User: The target is a ParB-like nuclease family protein from Kineococcus: MGEIDVVADGEHRYRAALVTADGARSEHVVTSDSELLERVRATEAEEPFLVRRVLEVLLEASENSGNPVPPVVDLRQLDRERPELLPSVPLR

The starting minibinder has 90 residues: SNLSPKEKFDIIKEYSIEFGDFYGKALKNNPKAYDALMKLKNKAKKETDFDKLYKLFRDAVKTAVKHSKSEKLKKYMKEYAKIVLDRVLN

Modelled complex:
């Protein structure tokens, strides 16, 4: 039962605060761009919610593995490294 | 859409909470928009009637768009609201 708080911090840029089920807190920067959005079929209006959904997946994986969510999450790099992840995130 | 009435309700409830939370923070310095968006977030958590929630969401979006001074935020709020409503009304 983790918590995720996402706020805009510039163009295609977000600050996020994550709280694990055990109460551990961390802060993150998440970046995106228009080409990534196009590839994953997300609109600009959906970008903040895509960020939130991706962070939900990363937080769950982190809680299961013990590996922390990175301080900087570059969605284009994440998509390149794990191309199945972002398209599988439910936005709708 | 082949969504059940319960699925449509759950979707608009979740989106209303998320919409109010994100855009409320983004419009924190605009009292009328902020108040409407926080009201949406808090009331959506407790609402049990689809028609009332639909009207609450629609009215909150209209108020937030009306009072936002950011053309980018207006555009995104309108686009996101359309995505939500298209899903639950169709």
């Amino acid at each position: 039962m983790g918590e995720i708080d996402v706020v805009a911090d510039g163009e295609h840029r977000y600050r996020a605060a994550l709280v694990t089920a055990d109460g551990a807190r961390s802060e993150h920067v998440v970046t995106s761009d228009s080409e990534l959005l196009e590839r994953v079929r997300a609109t600009e209006a959906e970008e903040p919610f895509l960020v939130r959904r991706v962070l939900e997946v990363l937080l769950e994986a982190s809680e299961n593995s013990g590996n922390p969510v990175p301080p900087v999450v570059d969605l284009r790099q994440l998509d390149r490294e794990r191309p199945e992840l972002l398209p599988s995130v439910p936005l709708r | 859409s082949n969504l059940s009435p319960k699925e449509k309700f759950d979707i608009i409830k979740e989106y209303s909470i998320e919409f109010g939370d994100f855009y409320g923070k983004a419009l924190k310095n605009n009292p009328k928009a902020y108040d409407a968006l926080m009201k949406l977030k808090n009331k959506a958590k407790k609402e049990t009637d689809f028609d009332k929630l639909y009207k609450l969401f629609r009215d909150a979006v209209k108020t937030a768009v009306k009072h936002s001074k950011s053309e980018k935020l207006k555009k995104y709020m309108k686009e996101y609201a359309k995505i939500v409503l298209d899903r639950v009304l169709n």

Where do they meet?

Model: Binder helices 1 and 4 cover a nonpolar target patch that includes Val7, Ala45, Pro48 and Phe49. Around it lie the target's Asp5, Glu44, Glu46, Arg52, Arg53 and Glu56, and a loop carrying Leu91 and Arg92. All structures and outcomes here are computed, with no experiment behind them.

User: Binder Tyr80, in helix 4, rests on target Ala45 and Phe49. Would you expect Y80F to destabilise the complex?

Model: No, it is predicted to be greatly stabilised. Phe80 keeps both contacts and adds target Glu46, while binder Phe22 gains target Ala8. The hydroxyl is probably costly to bury against this largely nonpolar surface. This mutant becomes the incumbent, the design that substitutions build on and are compared with.

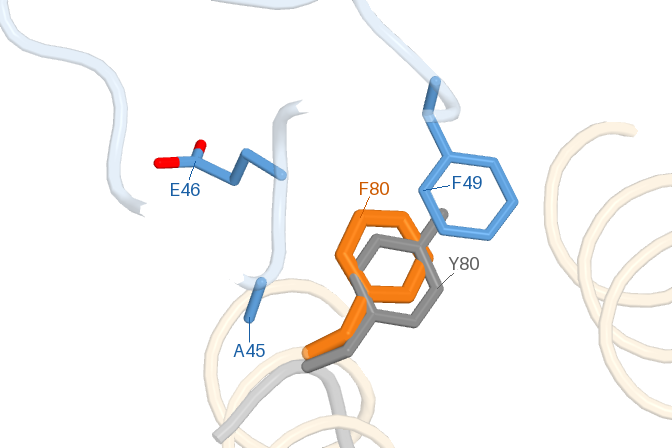
Y80F is shown with the old side chain gray, the new one orange, and target Ala45, Glu46 and Phe49 blue. Here and below, any dashes link polar atoms that lie close in one sampled model; a bond that most other predictions lack is treated as absent in the text.

User: Binder Phe22, in helix 1, touches target Val7, Ala8, Tyr14, Pro48 and Phe49. Would F22I help or hurt?

Model: It is predicted to hurt badly, and no reliable bound arrangement emerges. Isoleucine probably cannot span the target's strands and helix as the broad ring does.

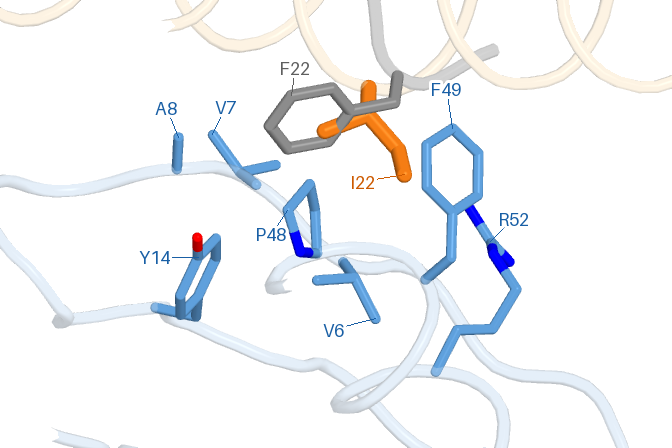
F22I is shown among target Val7, Ala8, Tyr14, Pro48 and Phe49.

User: Binder Glu18, in helix 1, lies against target Phe49 and forms salt bridges with Arg52 and Arg53, near Glu56. Is binding stronger or weaker with E18D?

Model: Much weaker, in the prediction. Asp18 keeps the packing and both salt bridges. Binder Tyr15 gains a hydrogen bond to the backbone of target Pro90, and binder Phe22 loses target Ala8. These small shifts do not explain so large a drop.

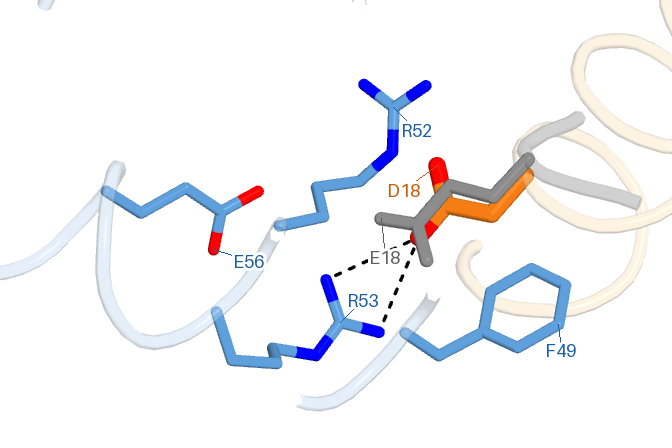
E18D is shown beside target Phe49, Arg52, Arg53 and Glu56.

User: Binder Tyr15, in helix 1, contacts target Arg53 and Leu91, and binder Ile83, in helix 4, contacts target Glu46. How do you rate Y15R+I83R?

Model: Very harmful, by prediction, with no dependable placement of the binder. Trading two packing side chains for charged ones may disrupt the interface, but neither can be blamed individually.

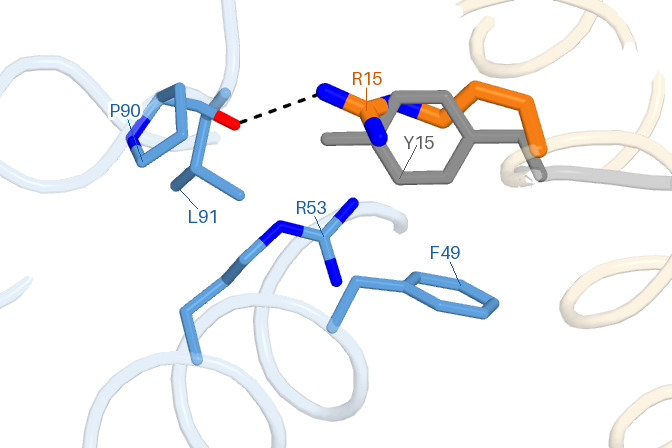
Y15R is shown with target Phe49, Arg53, Pro90 and Leu91.

User: Binder Phe80 sits on target Ala45, Glu46 and Phe49. Does the binder attach better after F80R?

Model: No, it is expected to attach far less well, and its position becomes uncertain. Burying a charge here is probably too costly, even with acidic residues nearby.

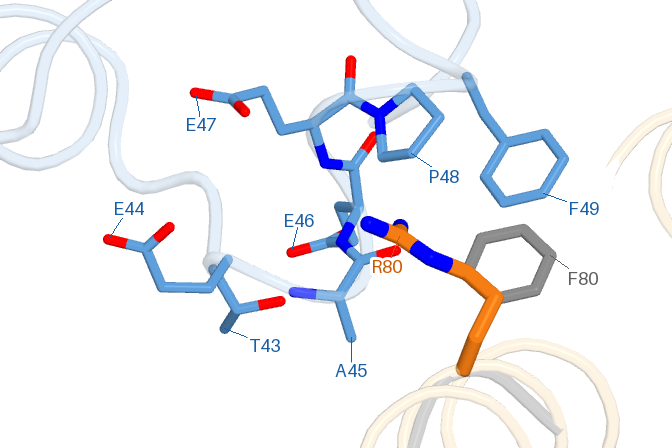
F80R is laid onto the earlier design's pose, near target Ala45, Glu46 and Phe49.

User: Would F80L, replacing the same ring, destabilise the complex?

Model: No, predicted stability stays about the same. Leu80 keeps target Glu46 and Phe49 but loses Ala45, and binder Tyr15 shifts from target Arg53 to Phe49. Leucine apparently supplies enough nonpolar bulk. The incumbent keeps Phe80.

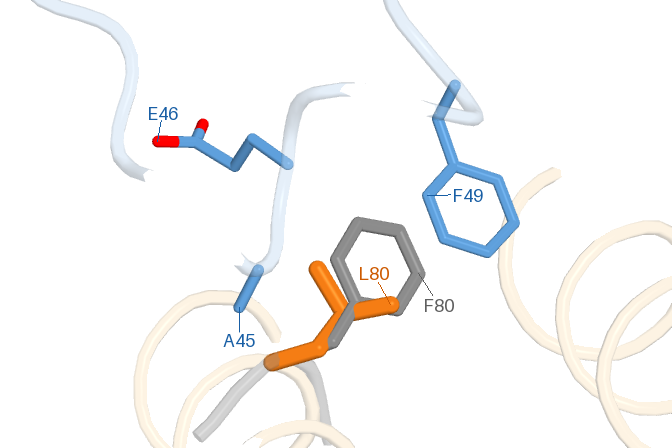
F80L is shown against target Ala45, Glu46 and Phe49.

User: Binder Arg87, in helix 4, only grazes target Leu91 and Arg92. Would R87K help or hurt?

Model: It is predicted to help. Lys87 lies against target Arg92 and hydrogen-bonds to its backbone. Its compact amine may fit this loop better than arginine's broad tip. R87K joins Y80F in the incumbent.

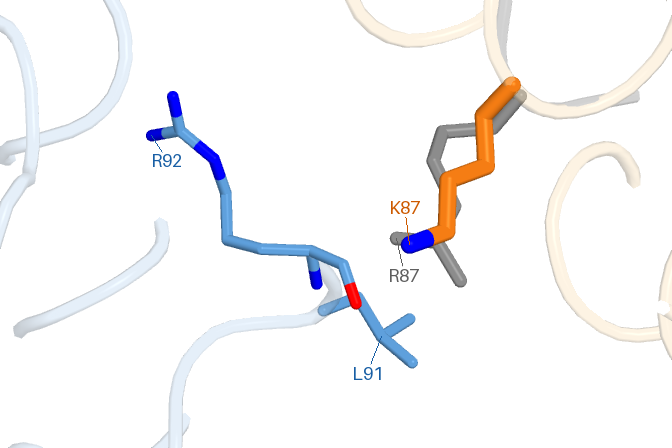
R87K is shown beside target Leu91 and Arg92.

User: Binder Glu14, in helix 1, pairs with target Arg53 near Glu56, and binder Lys72, in helix 4, pairs with target Glu11. Is E14H+K72Y stronger or weaker?

Model: Computed binding is far weaker, with no trustworthy pose. Both substitutions remove a salt-bridging charge and introduce a ring, so the cause cannot be separated.

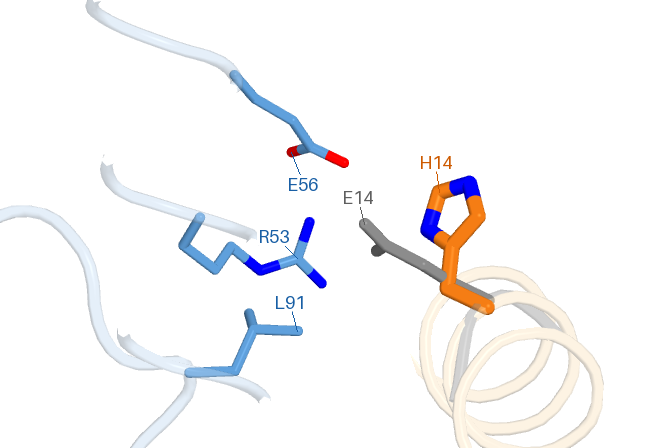
E14H is laid onto the earlier design's pose, near target Arg53, Glu56 and Leu91.

User: Binder Ile83 leans on target Glu46. How do you rate I83S?

Model: Very harmful, the prediction says, although Ser83 hydrogen-bonds to Glu46 and binder Lys87 gains a hydrogen bond to the backbone of target Leu91. Such bonds compete with water and probably cannot repay the lost nonpolar packing.

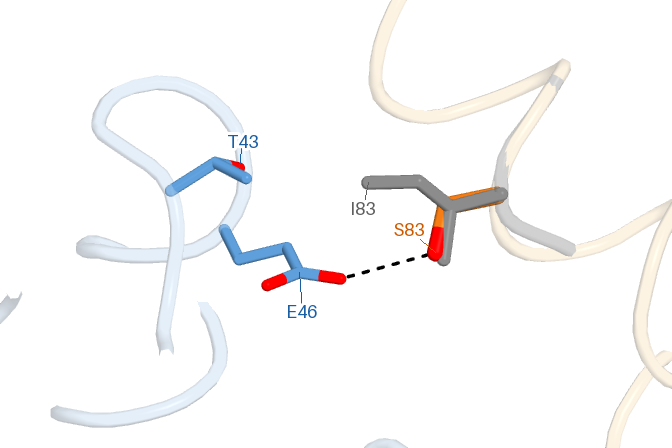
I83S is shown with target Thr43 and Glu46.

User: Binder Glu18 now touches target Phe49 and Arg52 and pairs with Arg53. Does the binder attach better after E18V?

Model: No, modelled attachment is far poorer, and no clear binding mode appears. Valine branches next to the backbone, which may suit this helical position badly.

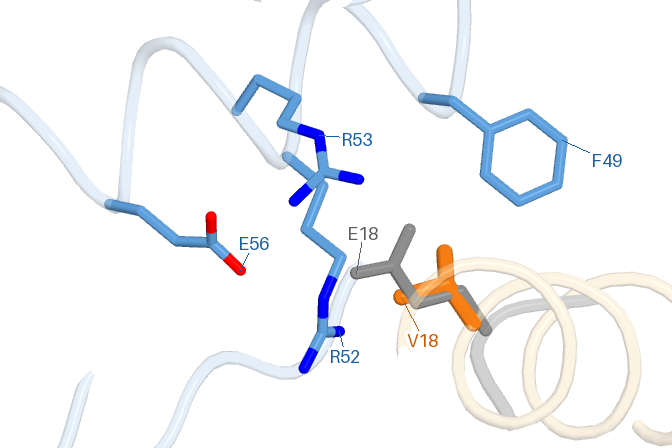
E18V is shown near target Phe49, Arg52, Arg53 and Glu56.

User: Binder Glu14 has its salt bridge to target Arg53, close to the like-charged Glu56. Would E14I destabilise the complex?

Model: No, computed stability is about unchanged. Ile14 only brushes target Arg53 and Arg92, while binder Tyr15 gains contact with that Arg92. Relief from repulsion may offset the lost bridge. The incumbent keeps Glu14.

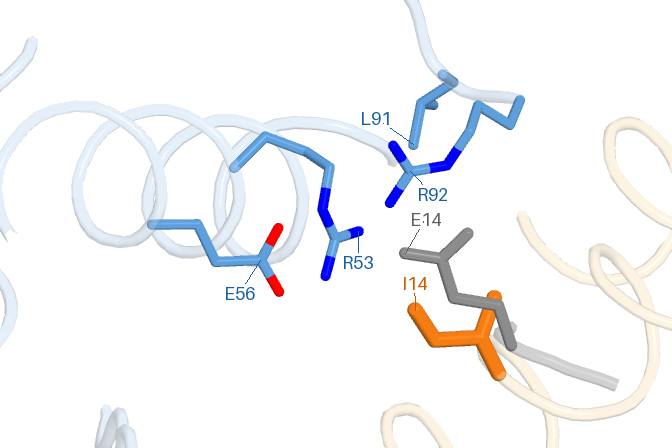
E14I is shown with target Arg53, Glu56, Leu91 and Arg92.

User: Binder Lys87 hydrogen-bonds to the backbone of target Arg92. Would K87Q help or hurt?

Model: It is expected to hurt greatly. Gln87 loses that bond and scarcely reaches target Leu91 and Arg92. The shorter, neutral side chain probably engages the loop poorly.

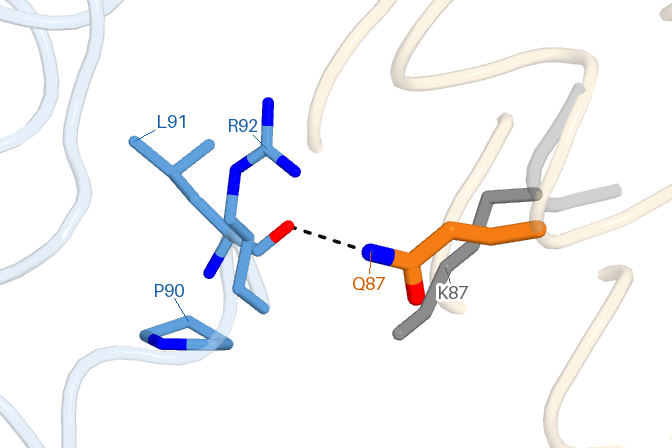
K87Q is shown beside target Pro90, Leu91 and Arg92.

User: In binder helix 4, Tyr76 covers target Glu44 and Ala45, while Val84 has no consistent target contact. Is Y76L+V84L stronger or weaker?

Model: Stronger, as modelled. Leu76 keeps both contacts, Leu84 lightly touches target Leu91, and binder Phe19 now meets target Phe49. The nonpolar face may fit more snugly, though neither substitution can take the credit alone. Both enter the incumbent.

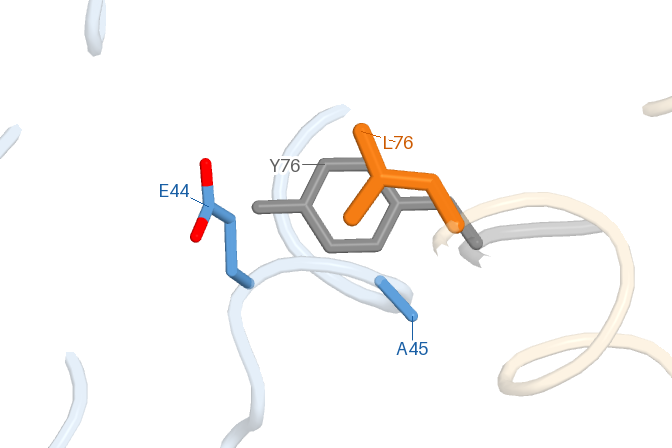
Y76L is shown against target Glu44 and Ala45.

User: Binder Glu18 now bridges to target Arg52 and Arg53, and binder Phe80 contacts target Ala45, Glu46, Phe49 and Leu91. How do you rate E18S+F80Y?

Model: The prediction makes it very harmful. Ser18 touches target Phe49 and Arg52 without salt bridges, and Tyr80 keeps the ring's contacts while adding a hydroxyl. The earlier Y80F result casts suspicion on that hydroxyl, but this pair alone cannot settle it.

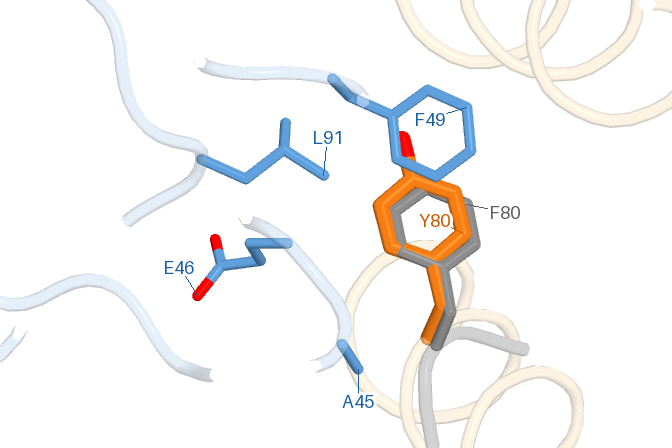
F80Y is shown with target Ala45, Glu46, Phe49 and Leu91.

User: Does the binder attach better after E18Q, which neutralises that same bridging glutamate?

Model: No, it is predicted to attach about as before. Gln18 still lies against target Phe49 and Arg52. The salt bridges seem dispensable, perhaps because repulsion from target Glu56 disappears with them. The incumbent keeps Glu18.

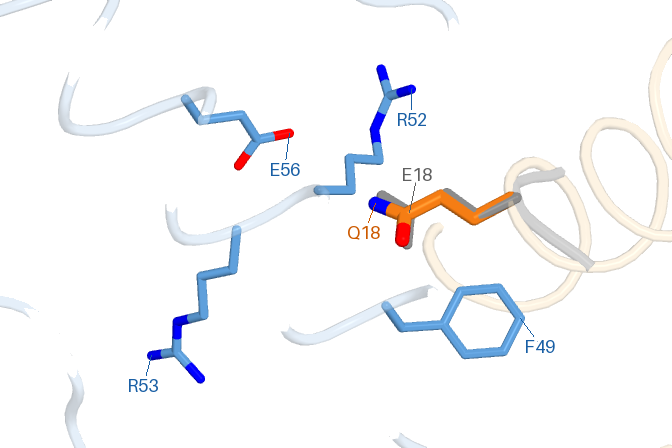
E18Q is shown beside target Phe49, Arg52, Arg53 and Glu56.

User: With binder Phe80 on target Ala45, Glu46, Phe49 and Leu91, would F80Y alone destabilise the complex?

Model: Yes, the predicted destabilisation is large. Tyr80 loses target Glu46 and Leu91, and binder Phe19 loses target Phe49, although binder Glu14 gains packing against target Arg53. The hydroxyl alone is enough, probably because it lacks room or a good partner.

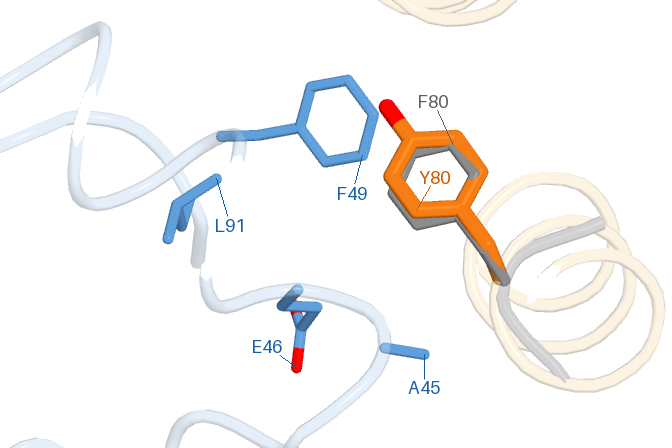
F80Y is shown among target Ala45, Glu46, Phe49 and Leu91.

User: Would E18S alone, removing the bridges to target Arg52 and Arg53, help or hurt?

Model: Neither, really, in the prediction. Ser18 touches only target Phe49, yet the mutant holds level, which points to F80Y as the cause of the double mutant's drop. The incumbent is unchanged.

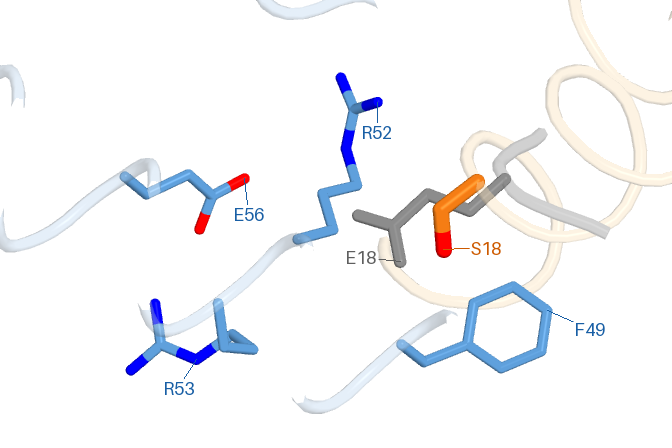
E18S is shown near target Phe49, Arg52, Arg53 and Glu56.

User: F80I replaces the binder's ring on target Ala45, Glu46, Phe49 and Leu91. Stronger or weaker?

Model: Far weaker, as computed, with no convincing bound structure. Since leucine is tolerated in an earlier incumbent, shape probably matters: isoleucine's branch near the backbone may keep it from filling this space.

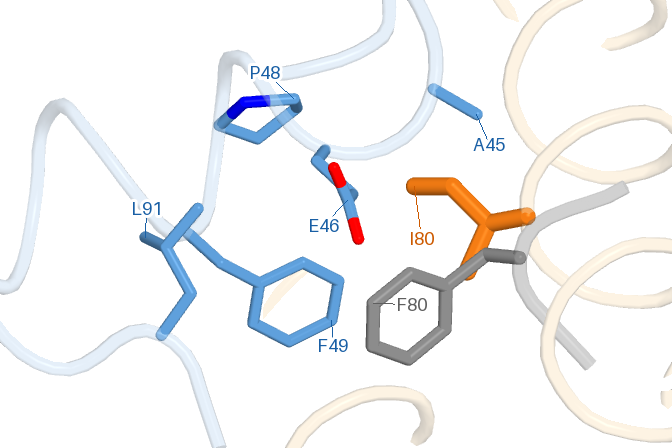
F80I is shown with target Ala45, Glu46, Pro48, Phe49 and Leu91.

User: Which design comes out best overall?

Model: Y76L+Y80F+V84L+R87K has a confidently modelled interface and is predicted to bind far better than the start. Its sequence is: SNLSPKEKFDIIKEYSIEFGDFYGKALKNNPKAYDALMKLKNKAKKETDFDKLYKLFRDAVKTAVKHSKSEKLKKLMKEFAKILLDKVLN

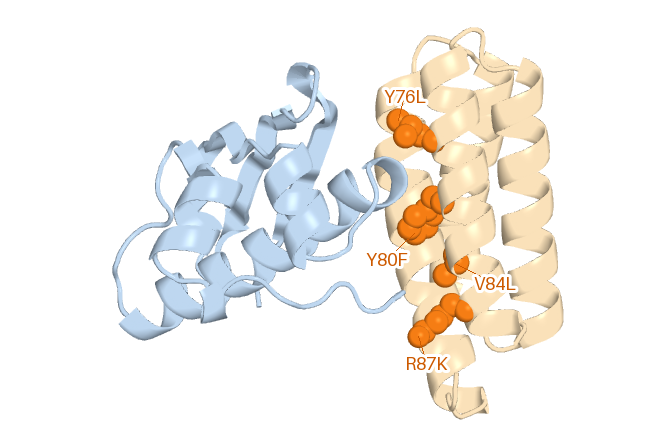
The whole final complex shows the target in pale blue, the binder in pale orange, and side chains that differ from the start as orange spheres.

User: What does this target want from a binder?

Model: The predictions favor well-shaped nonpolar packing around target Phe49. On the binder, that means phenylalanine at 22, phenylalanine or leucine at 80, isoleucine at 83, and leucines at 76 and 84, which are assessed only together. Binder Tyr15, Phe19 and Tyr23 also touch target Phe49, though none is varied alone. Lysine is preferred at binder position 87, but in the final model it only rests against target Leu91, so its hydrogen bond may not be the whole reason.

The salt bridges from binder positions 14 and 18 appear individually optional: 14 accepts isoleucine, and 18 accepts glutamine or serine. The predictions disfavor aspartate or valine at 18, isoleucine at 22, serine at 83, glutamine at 87, and tyrosine, arginine or isoleucine at 80.